Q: The target is a Staphylococcus Mga helix-turn-helix domain-containing protein: MLIDKLEDYSIQIAELNRRKIRRQIEHLLKNVNLPSPLQHEFYKSQKAYILRVHIQKQALPYLLSFLSFHRITIYQVIRTKFENELFAIDQLAHIERRFDFYIDGLTDPFIKDKVIEVLHQGTKLQMKYTLRKNVLSLTSTLEDVGAILSLLSRHHIDIYQAYAPSQPQAHITRIS

The starting design is a 77-residue minibinder: MTQEEFLKELKEIAEKFPSGASLAFLQALTELSKQDISPEELAKIVEQMGKDGYFKNREQAEEIKAVLDRFIKENSN

Predicted complex (target, then binder):
């Protein structure tokens, strides 16, 4: 029997309120080749539609890349148990705030240099960001962060969470 | 080396380090094995995949480079 490290992830996707987009995603999920079966659902959360997936942690970045190559715009990804920590989208869509990208292998210079090169070539040259352990932090709007997430995912950077924290609570630890 | 042997060696290298990038690489190699591609075109595709971010780490990239260089040399005549 496989040892499954399956976890639930909540994925905020642009235009997910449209049935055509949901049908497109269901077709894509049916055709993506994953190590174990993918379970998913769509639901509404505070006027935003969410795709929840039950997936192996290490397969999640491949799914994000697959969706991005098929022109699905992803704004945020978080483990579902922390979904209540997401900001309210209508309050943050047009203002800049910190976004945290959790990237597997970011402490490896090979991956770190690749991430830096991708950001430098694919975005504004003077974008401010920080790298700490497996976290890339940058200041962006929601619209721009969707483009950054797509850029990183299409270069096969292993992102397993990407979101703007709803509150700056110093004692709360994010699980990676 | 044959194209089948080349692709098999690349798959073995990718499987050493499971990751999202390695899953993408394995899928691409599987699709390439189904296609009738010249050795020159296949080598260019694999080289481009490295630039597109498919290699998980430096060790994997170096092993793939060695196999790629051997494949190119043996099929350049």

How does it sit?

A: All structures and binding outcomes here are computed predictions, not measurements. On binder helix 2, L23 rests against target P35, A59 and Y62, and A24 against target Y62 and H156. Binder Q27 hydrogen-bonds to target N33, and the G20 and A21 backbones to target D158.

In a binder loop, the G53 backbone hydrogen-bonds to target K114 and Y54 to target H156, while K56 forms salt bridges with target D104 and D158. On binder helix 4, R58 and A61 lie against target F110.

Q: Binder D52 grazes target R154, H155 and H156, and R58 meets target F110. Is the D52E, R58I mutant a gain, a loss or neutral for binding?

A: A large predicted loss. The mutant has no reliable placement on the target, so contacts cannot show which substitution is responsible.

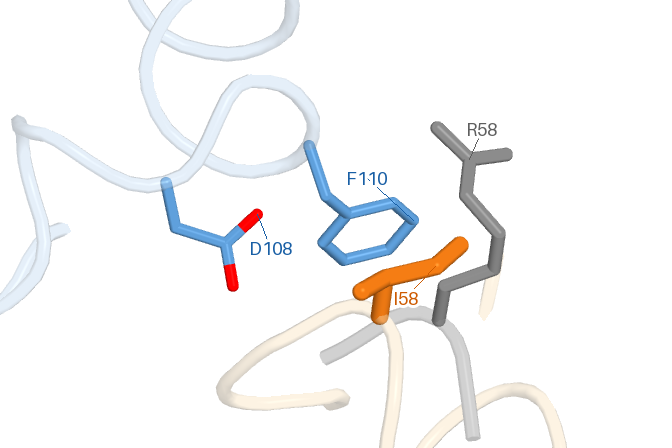
R58I near target D108 and F110, with the old side chain gray, the new one orange and target residues blue. Here and below, any dashes link polar atoms that lie close in one sampled model; the discussion ignores those that don't recur across predictions.

Q: Binder A21 bonds to target D158, and A24 touches target Y62 and H156. Do A21Y and A24V make the association less stable?

A: Yes, it is predicted to be far less stable, with no dependable pose. Larger side chains may hold helix 2 away from the target.

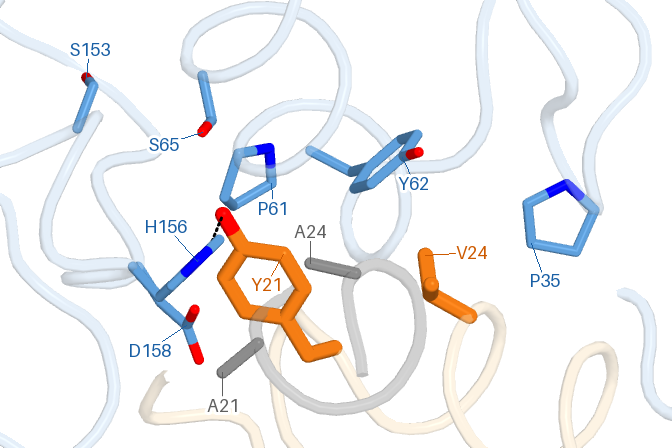
A21Y and A24V near target Y62, H156 and D158.

Q: Binder loop residue P18 brushes target Q58. How does P18S, with A21V at the backbone contact to target D158, affect binding strength?

A: Predicted strength decreases, and the placement is uncertain. Serine may loosen the loop, or branched valine may suit the helix poorly.

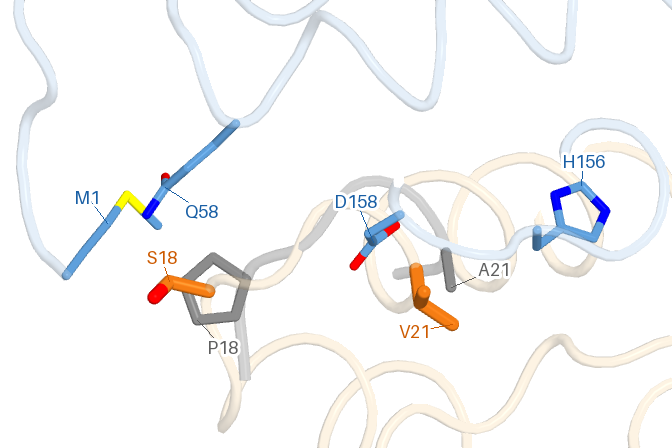
A21V and P18S near target Q58, H156 and D158.

Q: How would you label A24E alone, where the binder's alanine faces target Y62 and H156?

A: A large loss in modelled binding, without a convincing pose. Glutamate is probably too long or too charged for this spot beside two rings.

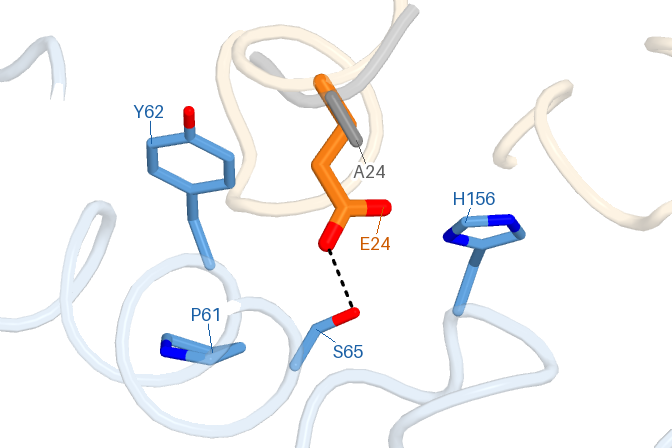
A24E near target P61, Y62 and H156.

Q: Binder L23 nestles among target P35, A59 and Y62, while R58 covers target F110. Do L23V and R58E destabilize the complex?

A: Yes, greatly in the prediction, and no clear pose emerges. Valine may fall short of the hydrophobic patch, and glutamate may repel nearby target D108.

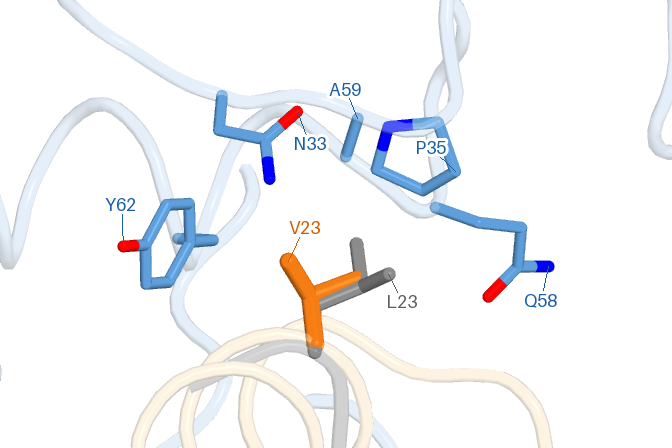
L23V near target P35, A59 and Y62.

Q: What is the impact of D52P, where the binder skims target R154 to H156, together with R58K at target F110?

A: Computed binding strength drops sharply, leaving the pose unresolved. Proline could disturb binder helix 3, and lysine keeps the charge but lacks arginine's flat end for lying against a ring.

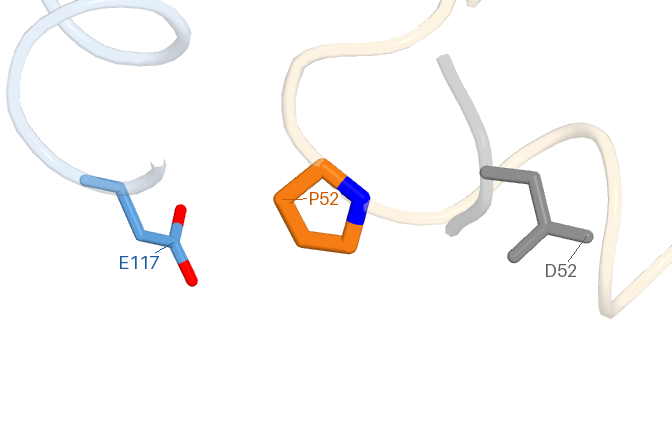
D52P, laid onto the earlier design's pose, near target E117.

Q: In the binder's loops, I37 has no steady target contact, and F55 only grazes target F110 and K114. Are I37L and F55W a gain, a loss or neutral?

A: A predicted gain, and both carry forward in the best design so far. W55 lies against target F110, and its backbone hydrogen-bonds to target K114. The broader ring may help seat the loop, though I37L could also contribute.

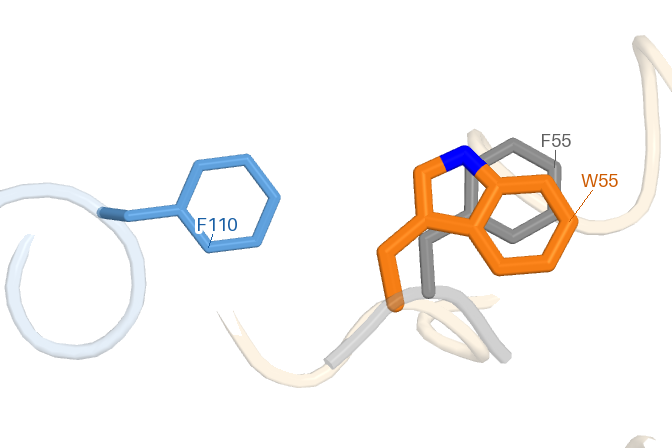
F55W beside target F110.

Q: Binder K56 now pairs with target D104. Does K56Y make the association less stable?

A: Yes, much less stable than the best design so far is the prediction. No trustworthy pose remains, plausibly because the salt bridge is gone.

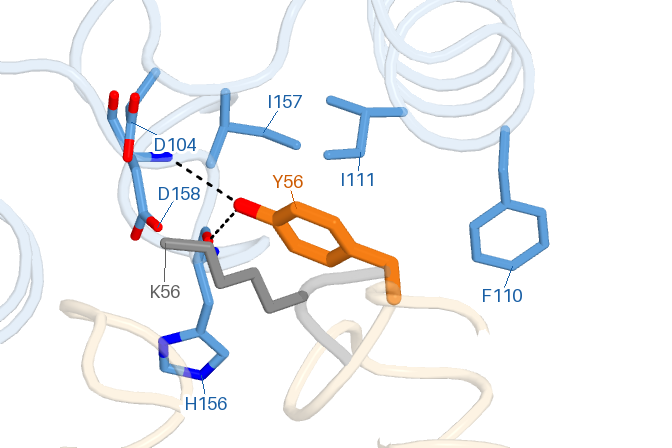
K56Y near target D104, I111 and D158.

Q: Binder R58 and A61 both press on target F110. What do R58Q and A61G do to binding strength?

A: It is expected to fall steeply, with no settled placement. Both substitutions offer the ring less surface, and glycine may also weaken helix 4.

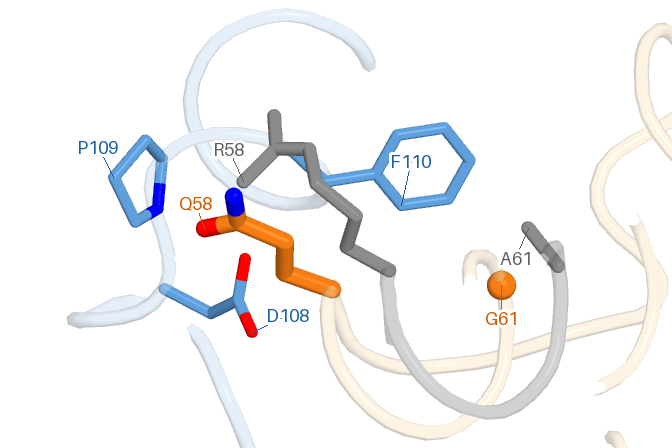
R58Q and A61G near target D108, P109 and F110.

Q: Binder L23 contacts target P35, A59 and Y62, and the G53 backbone bonds to target K114. How would you label L23F with G53P?

A: A large predicted loss, with the pose in doubt. Phenylalanine may crowd the patch, or proline may forbid a loop shape that glycine allows.

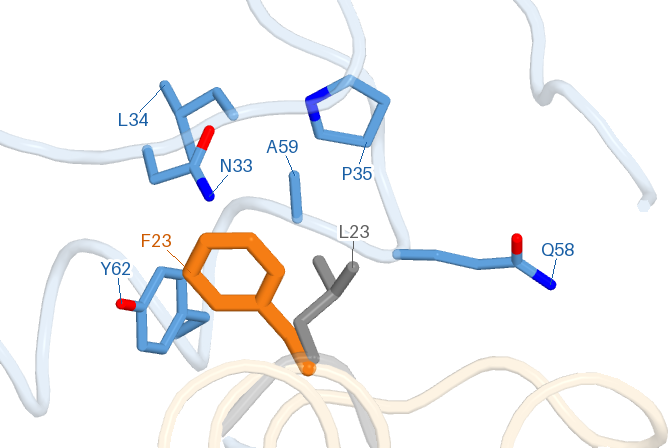
L23F, laid onto the earlier design's pose, near target P35, A59 and Y62.

Q: Binder P18 now touches target L2. Does P18I, with G53V at the bond to target K114, destabilize the association?

A: Yes, modelled stability is far lower, and the mutant cannot be placed reliably. Proline and glycine both shape backbones, so either loop might be distorted.

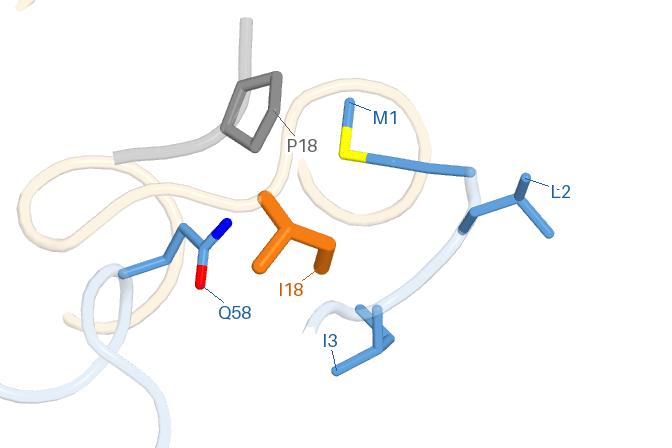
P18I near target L2 and Q58.

Q: Binder Q27 hydrogen-bonds to target N33, and K56 pairs with target D104. What is the impact of Q27M with K56Y?

A: Predicted binding strength increases greatly, and both join the best design so far. M27 lies against target N33 and Y62, and Y56 against target I111, while binder W55 loses its packing with target F110.

Only Q27M separates this mutant from K56Y alone, so methionine makes the difference when Y56 is present. Its flexible, nonpolar chain may anchor helix 2 on target Y62 well enough to make the salt bridge dispensable. Its effect without Y56 is unknown.

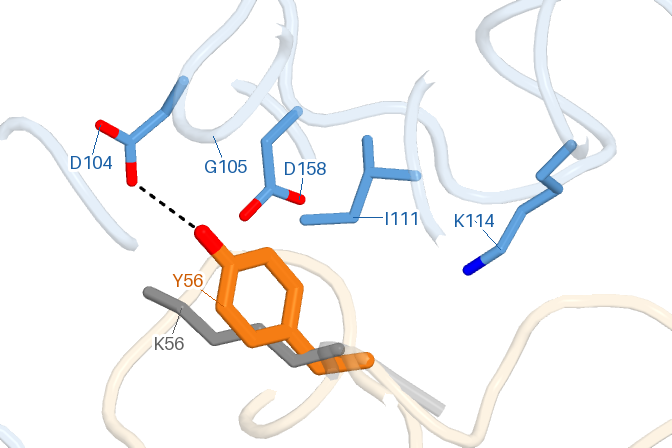
K56Y near target D104, I111 and K114.

Q: Binder loop residue S19 lightly touches target L2, Q58 and D158, while Y54 rests on and hydrogen-bonds to target H156. Are S19T and Y54R a gain, a loss or neutral?

A: A large computed loss, with no credible pose. Arginine may be a poor replacement for tyrosine's ring and hydroxyl, although S19T could share the blame.

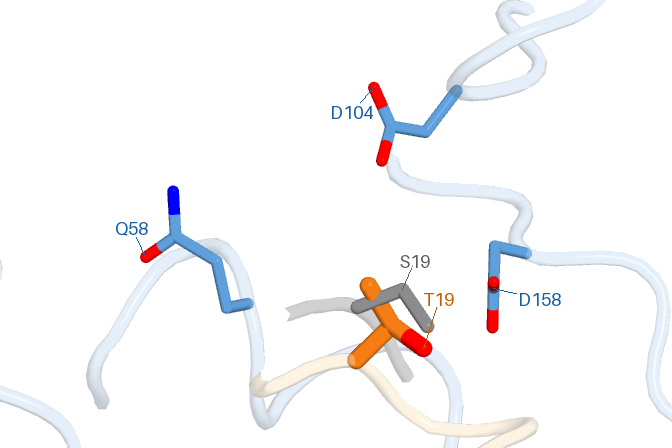
S19T near target Q58, D104 and D158.

Q: Binder D36 sits in a loop without lasting target contact. Does D36N make the association less stable?

A: No, it is predicted to become more stable, and D36N is kept. N36 makes no steady contact either. A negative charge is removed, but the contacts do not explain the gain.

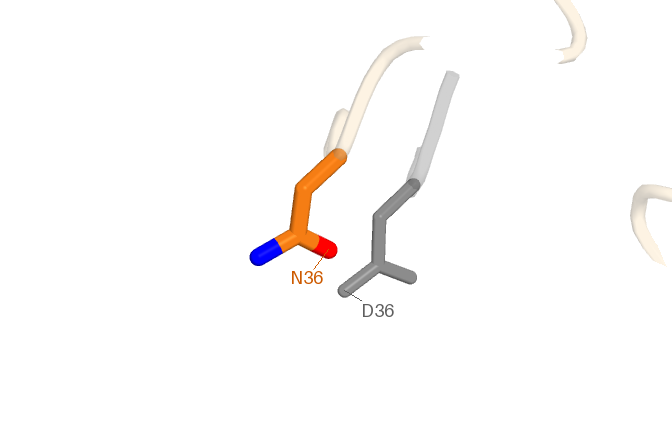
D36N, with no target residue close enough to draw.

Q: Binder M27 meets target N33 and Y62, and loop residue N57 brushes target D108 and F110. How do M27H and N57E affect binding strength?

A: It decreases sharply in the prediction, and the pose is unclear. Histidine may lose methionine's pliable fit, and glutamate may repel target D108.

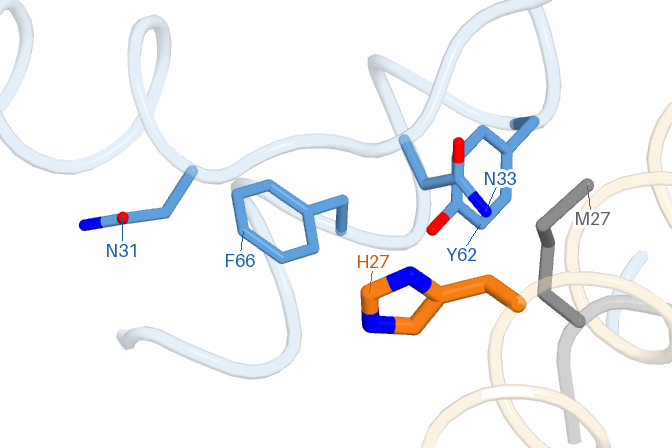
M27H near target N33, Y62 and F66.

Q: What label fits A24K, at the binder alanine against target Y62 and H156?

A: A large predicted loss. K24 touches target P61, Y62 and H156 and hydrogen-bonds to that histidine. However, binder Y54 loses its bond to target H156, and the Y56 backbone its bond to target K114. Lysine seems to win local contacts by displacing the binder's loop.

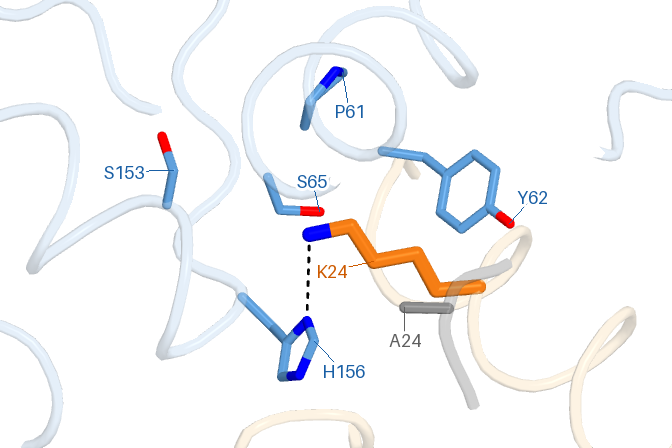
A24K near target P61, Y62 and H156.

Q: Binder L23 sits on target P35, A59 and Y62, and N57 skims target D108 and F110. Do L23E and N57T destabilize the complex?

A: Yes, it is expected to be far less stable. E23 keeps target P35 and Y62 but loses A59, while T57 grazes target F110, I111 and K114. Binder Y56 trades its hydrogen bond to target D104 for bonds to the backbones of target D104 and D158, and touches target I157. Binder G53 loses its bond to target K114, and binder A61 leaves target F110. A charge on the hydrophobic patch may shift the whole interface, though neither substitution is isolated.

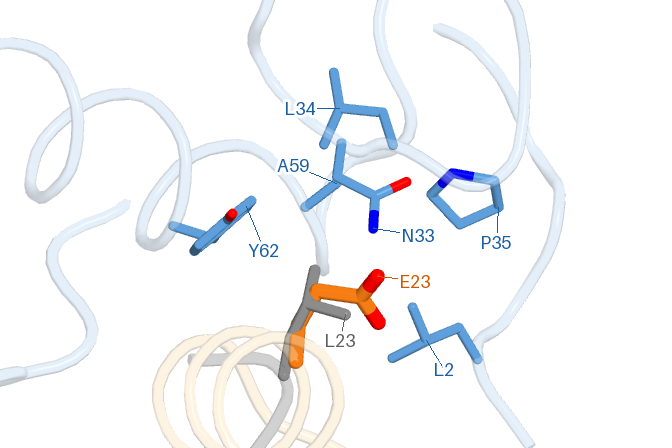
L23E near target P35, A59 and Y62.

Q: K51 on binder helix 3 just reaches target H155, and R58 lies on target F110. What is the impact of K51Y with R58L?

A: Modelled binding strength decreases. Y51 finds no steady partner, while L58 still meets target F110. The contacts change too little to explain the result.

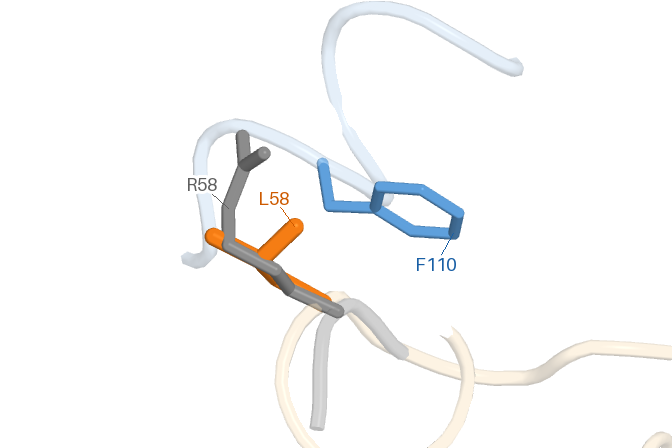
R58L beside target F110.

Q: Which design is best overall?

A: The one carrying Q27M, D36N, I37L, F55W and K56Y, predicted to bind far better than the start, with a confidently modelled interface: MTQEEFLKELKEIAEKFPSGASLAFLMALTELSKQNLSPEELAKIVEQMGKDGYWYNREQAEEIKAVLDRFIKENSN

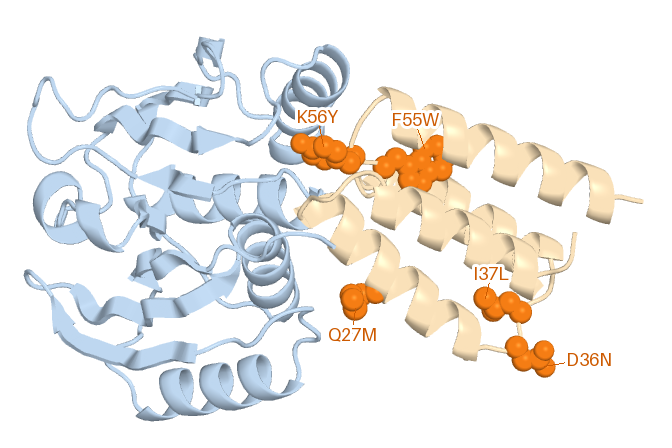
The final complex, with the target pale blue, the binder pale orange and side chains that differ from the start as orange spheres.

Q: What does this target want from a binder?

A: The predictions favor a close-fitting, nonpolar face on helix 2: leucine at 23 against target P35, A59 and Y62, small alanine at 24 against target Y62 and H156, and methionine at 27 against target N33 and Y62. The binder's G20 and A21 backbones bond to target D158, and G20 also to target Q58.

In the binder loop, they favor glycine at 53 followed by aromatic residues. Y54 engages target H156, and the G53, W55 and Y56 backbones hold target K114. Y56, favored only alongside M27, also bonds to target D104 and rests on target I111 and D158. Binder R58 and A61 cover target F110. Away from the interface, binder N36 is preferred to aspartate.

They disfavor long, charged side chains at binder position 24. Mutants altering binder P18, A21, L23, G53, Y54, R58 or A61 also fare worse, but each carries two substitutions, so those warnings are less certain.